Q: How does a small helical binder hold on to a surface made mostly of loops, where acidic side chains and exposed backbone lie among aromatic rings and lysines? Polar groups there must trade water for new partners. The target is a class II aldolase/adducin N-terminal domain-containing protein from Gammaproteobacteria.

Target: MSTEKNLRKKLAVCHHVIHYYGWDDLLATHISARLPNGNVIITPHNVTFDKVNKKNIVTITPNGEIVSDNGYKVMPQAANIHLETYNARKNINAIIHTHSKYAVILSSLECGMQFTNQQSLRFYDDISYHHYDGLALDNEGKAIAASLGEKNSMMILDNHGIITTAESIEKAIYKHYYFEKAIEIEVKTLATGQKIRQIPQEICKKTAAQFARINTCHLEFEVFKTLTKKYR

Starting 74-residue minibinder: LLEALRSGSPSARRAAEIVEKFFQRHKHQSLSSLGDEEAIRAKFRFFYENLGGDPKNEEIAFRAFLELMREYAK

Structure prediction before any mutation:
């Protein structure tokens, strides 16, 4: 079988992509996917992203019970955040969390994403913010899911990092890649201190709609597999 | 509502500054993507309180934010 085995392979590739770009943070970042049967496959606790593979990924039930028989555990706060998000939004099937350098920097700015360039317009009218409330040790998952809301797919966690959600693993890593890149560009643009050429709101909306019609994430996933082959 | 806050006491002027900051963060979103009014109010309250807003001005400040968002959406 093969549906879970296939998705484990794809999720392992996502771990390797995040490691390849340096967006992981030792043992602290986590990603997951929802299976057709409702169970979730998720980052094994205490394994660095370059060492994650189809065999050590953990399977949990919607209630957080570990059902993989491979001896690996899951970070409790990661499970809580991911499961509460899946419970709140039925069409989300993959979740990526990072606190890479530029994601943390942007998350520390009161202004948030200002959509100063074409790269960022993929995420126009698609970003929710969640306030900082300390370490996520105390079952913060419901609050995070509530902050995401019913429509948006991307999150900025103030003073902390980011979350990407999508309907598939391939779409999640596609969106996460472009979100990380757009955030880096935004931070560097703001850091120049120069007057920033603004894009009119109607052009922002038009451009976002144009991006929504483009569906190439399968092609980007094949590129990601090639770039990260050495980790398998 | 924002001009009234700008012209008021020190606490009202602080409320106006907070409204402007929250607006700058959210002006690129539709109100529907922010959520229903209760959800938006909760996000605003956390932001407002974290920046030291005076509770007596919170409701007027929230109303000013909604007014600003509706004008910007035109």
């Amino acid at each position: 079988m093969s549906t879970e085995k296939n998705l484990r392979k794809k999720l392992a590739v996502c771990h390797h992509v995040i490691h390849y770009y340096g967006w992981d943070d030792l043992l602290a970042t986590h990603i997951s996917a929802r299976l057709p049967n409702g169970n979730v496959i998720i980052t094994p606790h205490n394994v660095t992203f370059d060492k994650v593979n189809k065999k050590n990924i953990v399977t949990i039930t919607p209630n957080g019970e570990i059902v993989s028989d491979n001896g690996y555990k899951v970070m409790p706060q990661a499970a809580n955040i991911h499961l509460e998000t899946y419970n709140a939004r039925k069409n989300i099937n993959a979740i990526i969390h990072t606190h890479s350098k530029y994601a943390v920097i942007l998350s520390s700015l009161e202004c948030g994403m200002q959509f100063t360039n074409q790269q960022s317009l993929r995420f126009y009218d698609d970003i929710s913010y969640h306030h900082y409330d300390g370490l996520a040790l105390d079952n913060e998952g419901k609050a995070i899911a509530a902050s995401l809301g019913e429509k948006n797919s991307m999150m900025i966690l103030d003073n902390h990092g980011i979350i990407t959600t999508a309907e598939s693993i391939e779409k999640a890593i596609y969106k996460h890649y472009y979100f990380e890149k757009a955030i880096e560009i935004e931070v560097k643009t703001l850091a120049t201190g120069q007057k920033i050429r603004q894009i009119p709101q109607e052009i922002c909306k038009k451009t976002a709609a144009q991006f929504a019609r483009i569906n190439t994430c399968h092609l980007e996933f094949e590129v990601f597999k090639t770039l990260t082959k050495k980790y398998r | 509502l924002l001009e009234a806050l700008r012209s008021g006491s020190p606490s009202a002027r602080r409320a106006a500054e907070i409204v402007e900051k929250f607006f700058q963060r959210h002006k690129h979103q539709s109100l529907s993507s922010l959520g229903d009014e209760e959800a938006i109010r909760a996000k605003f309250r956390f932001f407002y309180e974290n920046l030291g807003g005076d509770p007596k001005n919170e409701e007027i400040a929230f109303r000013a934010f909604l007014e600003l968002m509706r004008e910007y959406a035109k």

A: It has to match shape, charge and hydrogen bonding together. All the structures and binding effects here come from computation rather than measurement. Each candidate alters the best binder so far, called the parent sequence, and is compared with it.

Q: What does Gln29→Phe + Lys43→Gln do, in the binder's central loop and third helix?

A: The predicted effect is strongly negative. In the parent sequence, Gln29 and Lys43 hydrogen-bond to the backbone of target Ile127 and Ser147, respectively. Phenylalanine's side chain cannot make such a bond, but the candidate has no reliable placement, and neither change can be blamed alone.

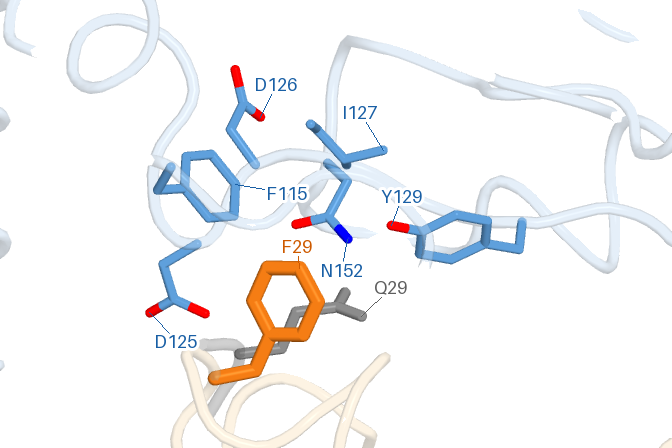
Gln29→Phe near target Asp125, Ile127 and Tyr129, with the old side chain gray, the new one orange and target residues blue. Each close-up shows one of several predicted models, with close polar atoms joined by dashes; only those that persist from model to model count as bonds in the text.

Q: And Lys21→Arg + Ser33→Tyr, in the second helix and the loop?

A: Predicted binding is about the same, so neither is kept. Arg21 preserves the salt bridge to target Glu110. Tyr33 rests against target Asp125 and Lys151 without serine's hydrogen bonds to Asp125 and Asn152. Binder Gln29 picks up those partners, perhaps compensating.

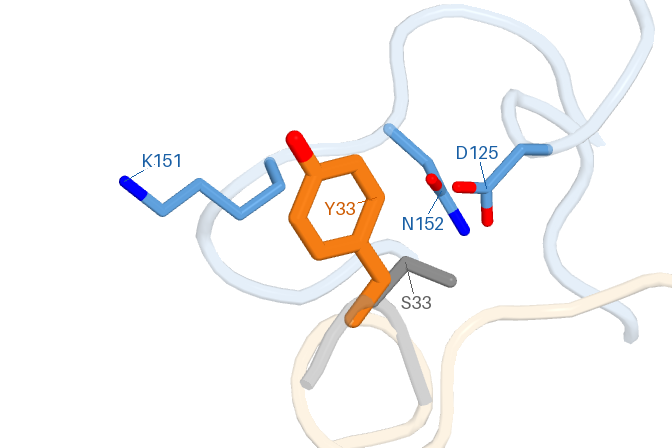
Ser33→Tyr beside target Asp125, Lys151 and Asn152.

Q: What about Phe46→Ser in the third helix?

A: It is computed to be unfavorable. Both residues touch target His131, but serine probably covers that ring less well. Binder Tyr72 also loses its packing against target Gln201.

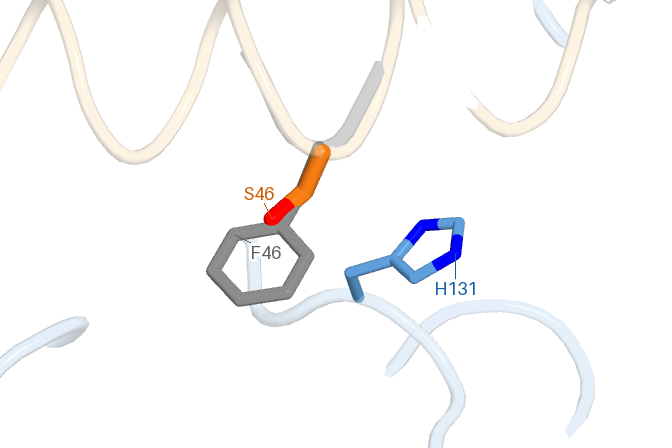
Phe46→Ser beside target His131.

Q: How does Gln29→His fare?

A: This candidate is less likely to bind, by the model. Histidine keeps the bond to target Ile127's backbone and lies against Asp125 and Ile127, while binder His28 gains a backbone bond to target Asp125. These contacts do not explain the decline.

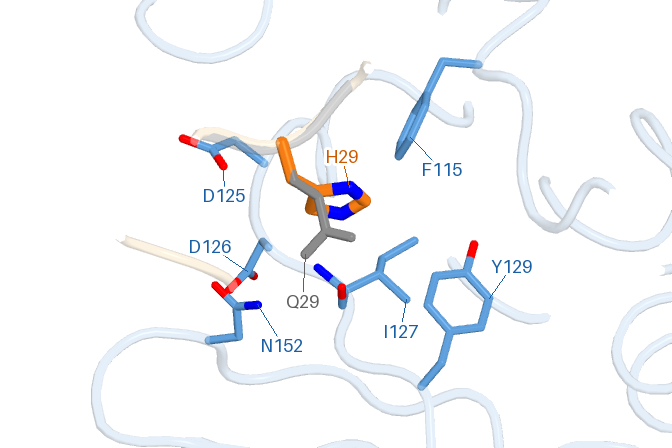
Gln29→His among target Asp125, Asp126, Ile127 and Asn152.

Q: And its loop neighbor, His28→Phe?

A: The predicted effect is positive, and this becomes the parent sequence. Histidine's bond to the backbone of target Gln114 disappears, but phenylalanine still nestles against Gln114, Phe115 and Tyr124 and adds a backbone-to-backbone bond with Asp125. Binder Gln24 and Gln29 gain hydrogen bonds too. A less polar ring plausibly suits this aromatic patch and settles the loop.

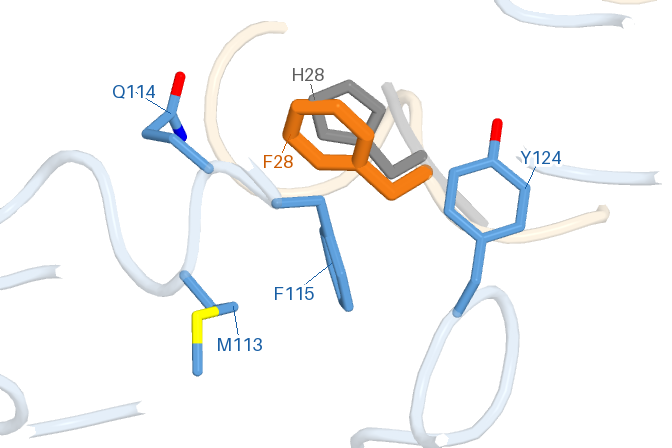
His28→Phe with target Met113, Gln114, Phe115 and Tyr124.

Q: What comes of Ser32→Glu, also in the loop?

A: The computed effect is neutral, and serine stays. It has no steady target partner, and glutamate only grazes target Lys151. Opposite charges may offer little when they hardly meet, and binder Gln29 loses some contacts.

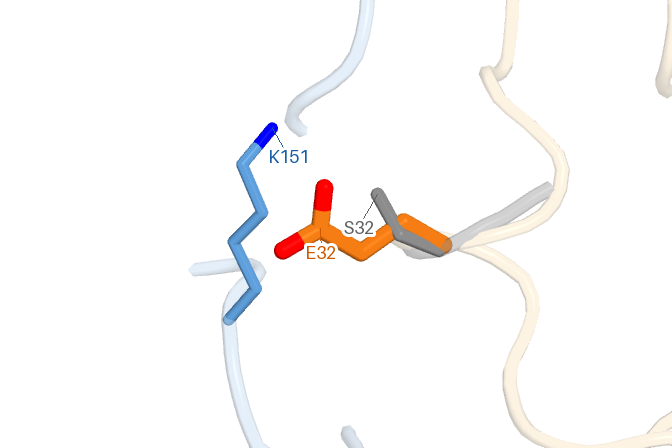
Ser32→Glu near target Lys151.

Q: What about Lys27→Asn + Leu51→Phe, in the second and third helices?

A: Together they are computed to be unfavorable. Position 27 stays at the fringe, while Phe51 turns a glancing contact with target Glu110 into packing. Binder Gln24 and Tyr72 lose hydrogen bonds to target Gln114 and Gln201, respectively, which may outweigh that gain.

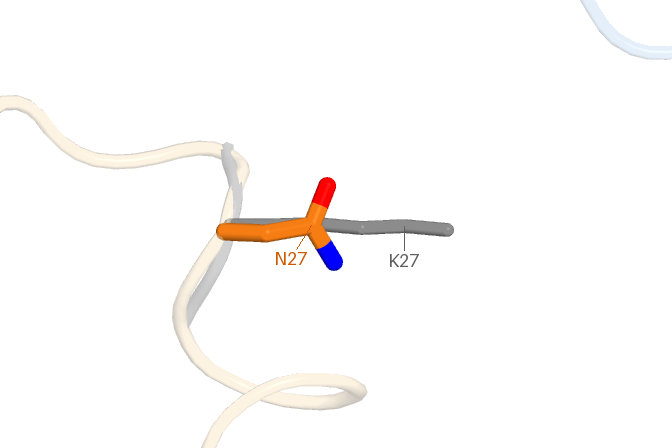
Lys27→Asn, with no target residue close enough to draw.

Q: And Gln24→Arg + Gln29→Asn, in the second helix and the loop?

A: The model makes this candidate more likely to bind, so both changes join Phe28 in the parent sequence. Arg24 retains the backbone and side-chain hydrogen bonds to target Gln114 and shifts its packing from there to Cys111. The shorter Asn29 keeps the bond to target Ile127's backbone but gives up those to Asp125 and Asp126. Arginine's reach and charge may suit this acidic neighborhood, though the credit belongs to the pair.

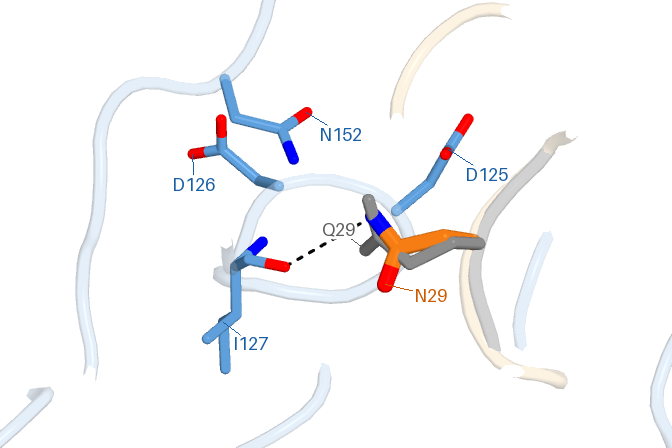
Gln29→Asn among target Asp125, Asp126, Ile127 and Asn152.

Q: What does Arg25→Val do in the second helix?

A: Its predicted effect is large and negative. Arginine forms a salt bridge with target Asp158, bonds to the backbone of Leu109 and Glu110, and leans on Tyr129. Valine offers only packing against Cys111 and Tyr129, so losing the polar network is the likely cost.

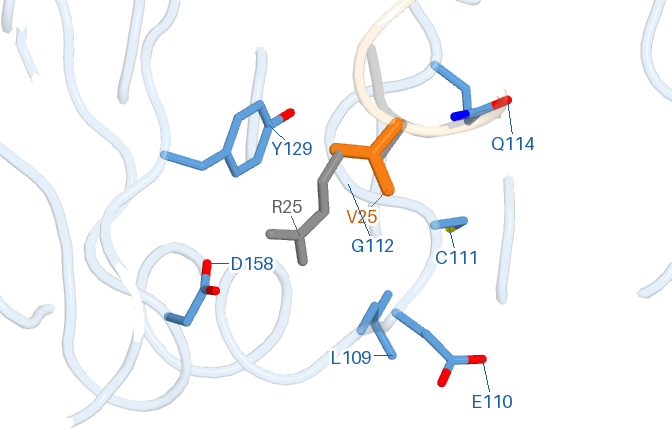
Arg25→Val with target Leu109, Glu110, Tyr129 and Asp158.

Q: How about Arg24→Met?

A: It is computed to be highly unfavorable. Methionine touches target Cys111 and Gln114 and keeps the backbone hydrogen bond, but loses the side-chain bond to Gln114 and the positive charge. Length and packing alone appear insufficient here.

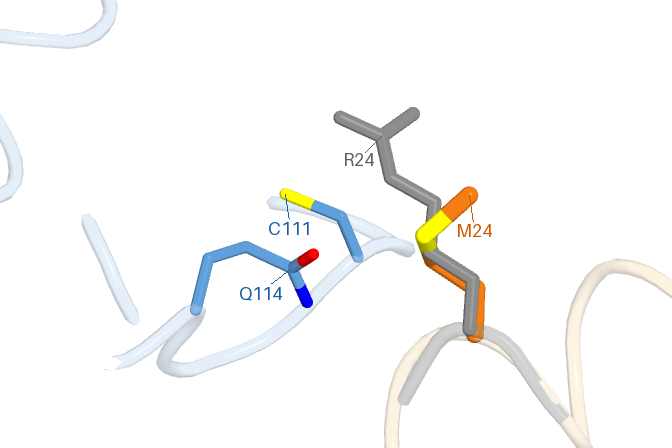
Arg24→Met beside target Cys111 and Gln114.

Q: What happens with Ser33→Ala + Leu51→Ile?

A: Binding becomes much less likely, by the model. Ala33 still touches target Lys151 but lacks serine's hydrogen bonds to Asp125 and Asn152. Position 51 only brushes target Glu110 either way. That casts suspicion on the lost serine, although the earlier Tyr33 candidate tolerates losing those bonds, and neither candidate isolates this position.

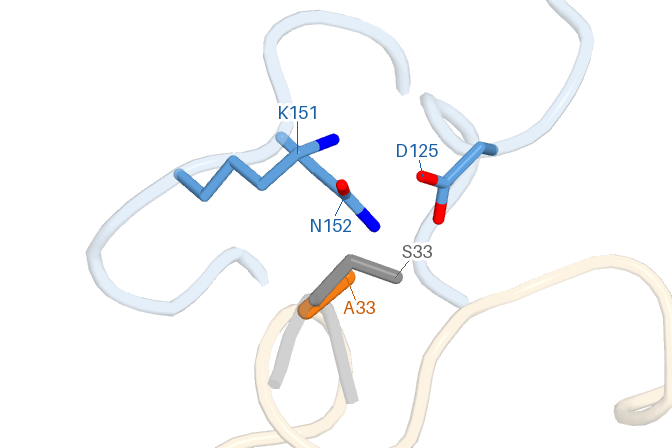
Ser33→Ala beside target Asp125, Lys151 and Asn152.

Q: And Lys43→Asp?

A: The predicted effect is negative. Lysine's contacts with target Ser147 give way to packing against His130 and His131 and hydrogen bonds to His131. Binder Tyr72 also loses its backbone bond to target Gln201. The new contacts apparently fail to repay the losses, perhaps because a carboxylate is costly to take out of water.

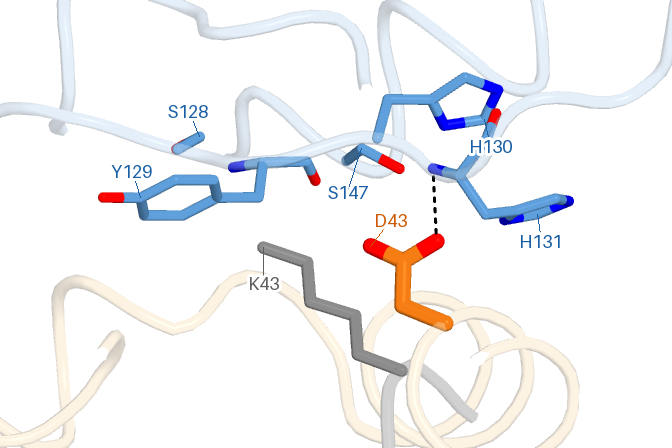
Lys43→Asp with target His130, His131 and Ser147.

Q: What about His26→Val in the second helix?

A: This is computed to be very unfavorable. Histidine lies against target Tyr129, and the valine candidate cannot be placed with confidence. A short, branched side chain may replace a flat ring poorly, and valine is not ideal in helices, but both explanations are tentative.

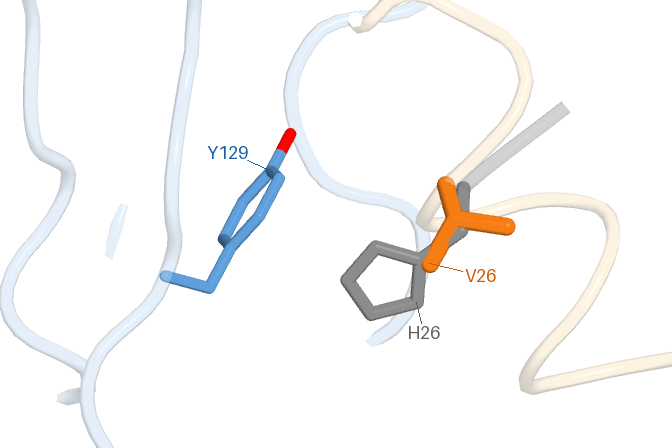
His26→Val laid onto the parent sequence's pose beside target Tyr129.

Q: How does Arg25→Gln fare?

A: By the model, it is far less likely to bind. Although polar, glutamine behaves like valine, touching target Cys111 and Tyr129 without arginine's bonds to the target backbone or its Asp158 salt bridge. Both results suggest a need for arginine's long, charged, hydrogen-donating side chain.

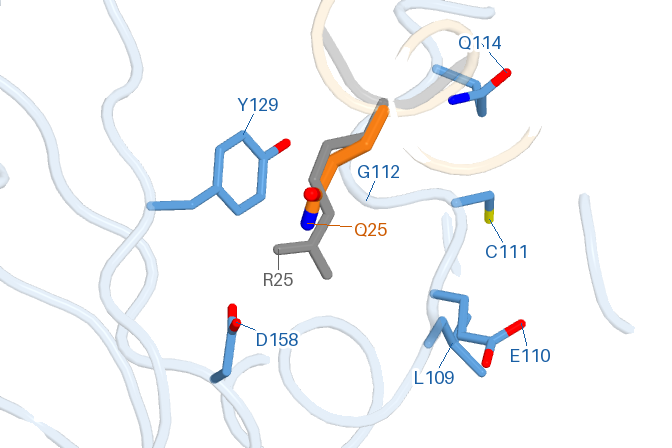
Arg25→Gln with target Leu109, Glu110, Tyr129 and Asp158.

Q: And Lys27→Phe?

A: The computed effect is unfavorable. Lysine just brushes target Tyr124, and phenylalanine just brushes Gln201. Binder Tyr72 loses its backbone bond to target Gln201, as in the Asn27 candidate, so the cost may be indirect.

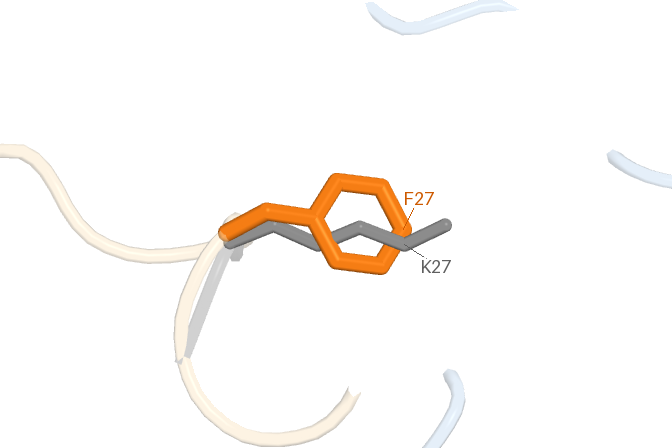
Lys27→Phe, with no target residue within drawing range.

Q: What does Ala73→Gly do in the fourth helix?

A: Predicted binding is essentially unchanged, and alanine stays. Either residue scarcely reaches target Gln201 and Lys205, so the methyl group seems to contribute little.

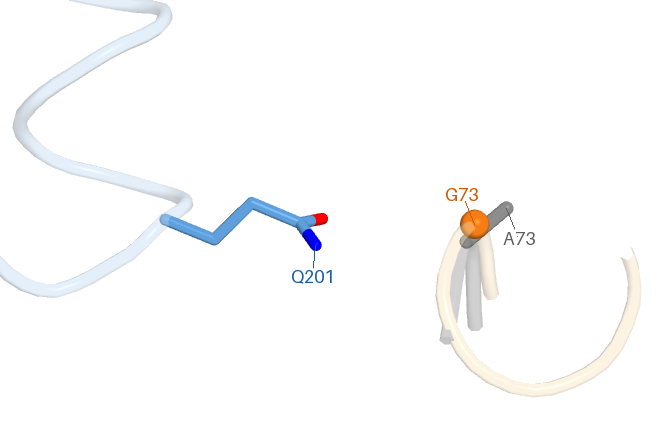
Ala73→Gly near target Gln201.

Q: And Lys21→Glu + Ala73→Arg?

A: The pair has a strongly negative predicted effect, and no dependable bound arrangement emerges. Replacing target Glu110's salt-bridge partner with another acid plausibly causes repulsion. Arg73 could also be unwelcome near target Lys205, which alanine only grazes, so the cause remains unresolved.

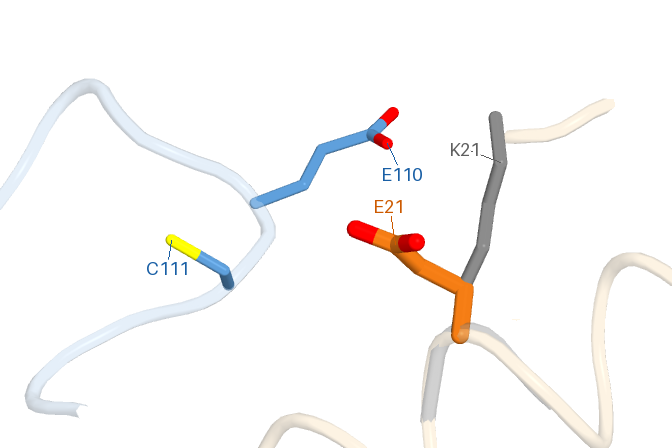
Lys21→Glu laid onto the parent sequence's pose near target Glu110 and Cys111.

Q: Which sequence is best overall?

A: The one carrying Gln24→Arg + His28→Phe + Gln29→Asn. It is much more likely to bind than the start, by the model, and its interface is predicted with confidence.

Final sequence: LLEALRSGSPSARRAAEIVEKFFRRHKFNSLSSLGDEEAIRAKFRFFYENLGGDPKNEEIAFRAFLELMREYAK

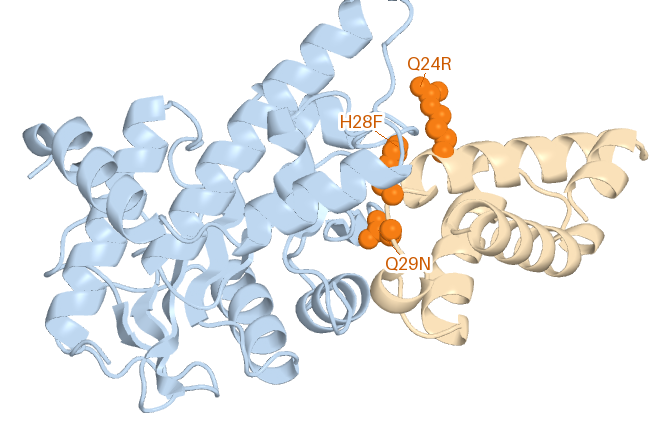
The whole final complex, with the target pale blue, the binder pale orange and the changed side chains Arg24, Phe28 and Asn29 as orange spheres.

Q: What does this target want from a binder?

A: The predictions favor a positively charged second helix: lysine, or probably arginine, at 21 for target Glu110, Arg24 for target Cys111 and Gln114, and Arg25 for target Asp158 and the Leu109 and Glu110 backbone. They also favor rings against rings, with binder His26 on target Tyr129, binder Phe28 on target Phe115 and Tyr124, and binder Phe46 on target His131.

In the loop, compact polar residues supply the modelled hydrogen bonds, Asn29 to target Ile127 and Ser30 and Ser33 to target Asp125. Farther out, binder Lys43 and Tyr72 engage target Ser147 and Gln201.

The predictions disfavor trading the arginines for the neutral residues tried, shrinking the rings, or putting a ring at 29 or an acid at 43, and probably an acid at 21. Changes at the fringe bring no predicted gain and can disturb contacts elsewhere.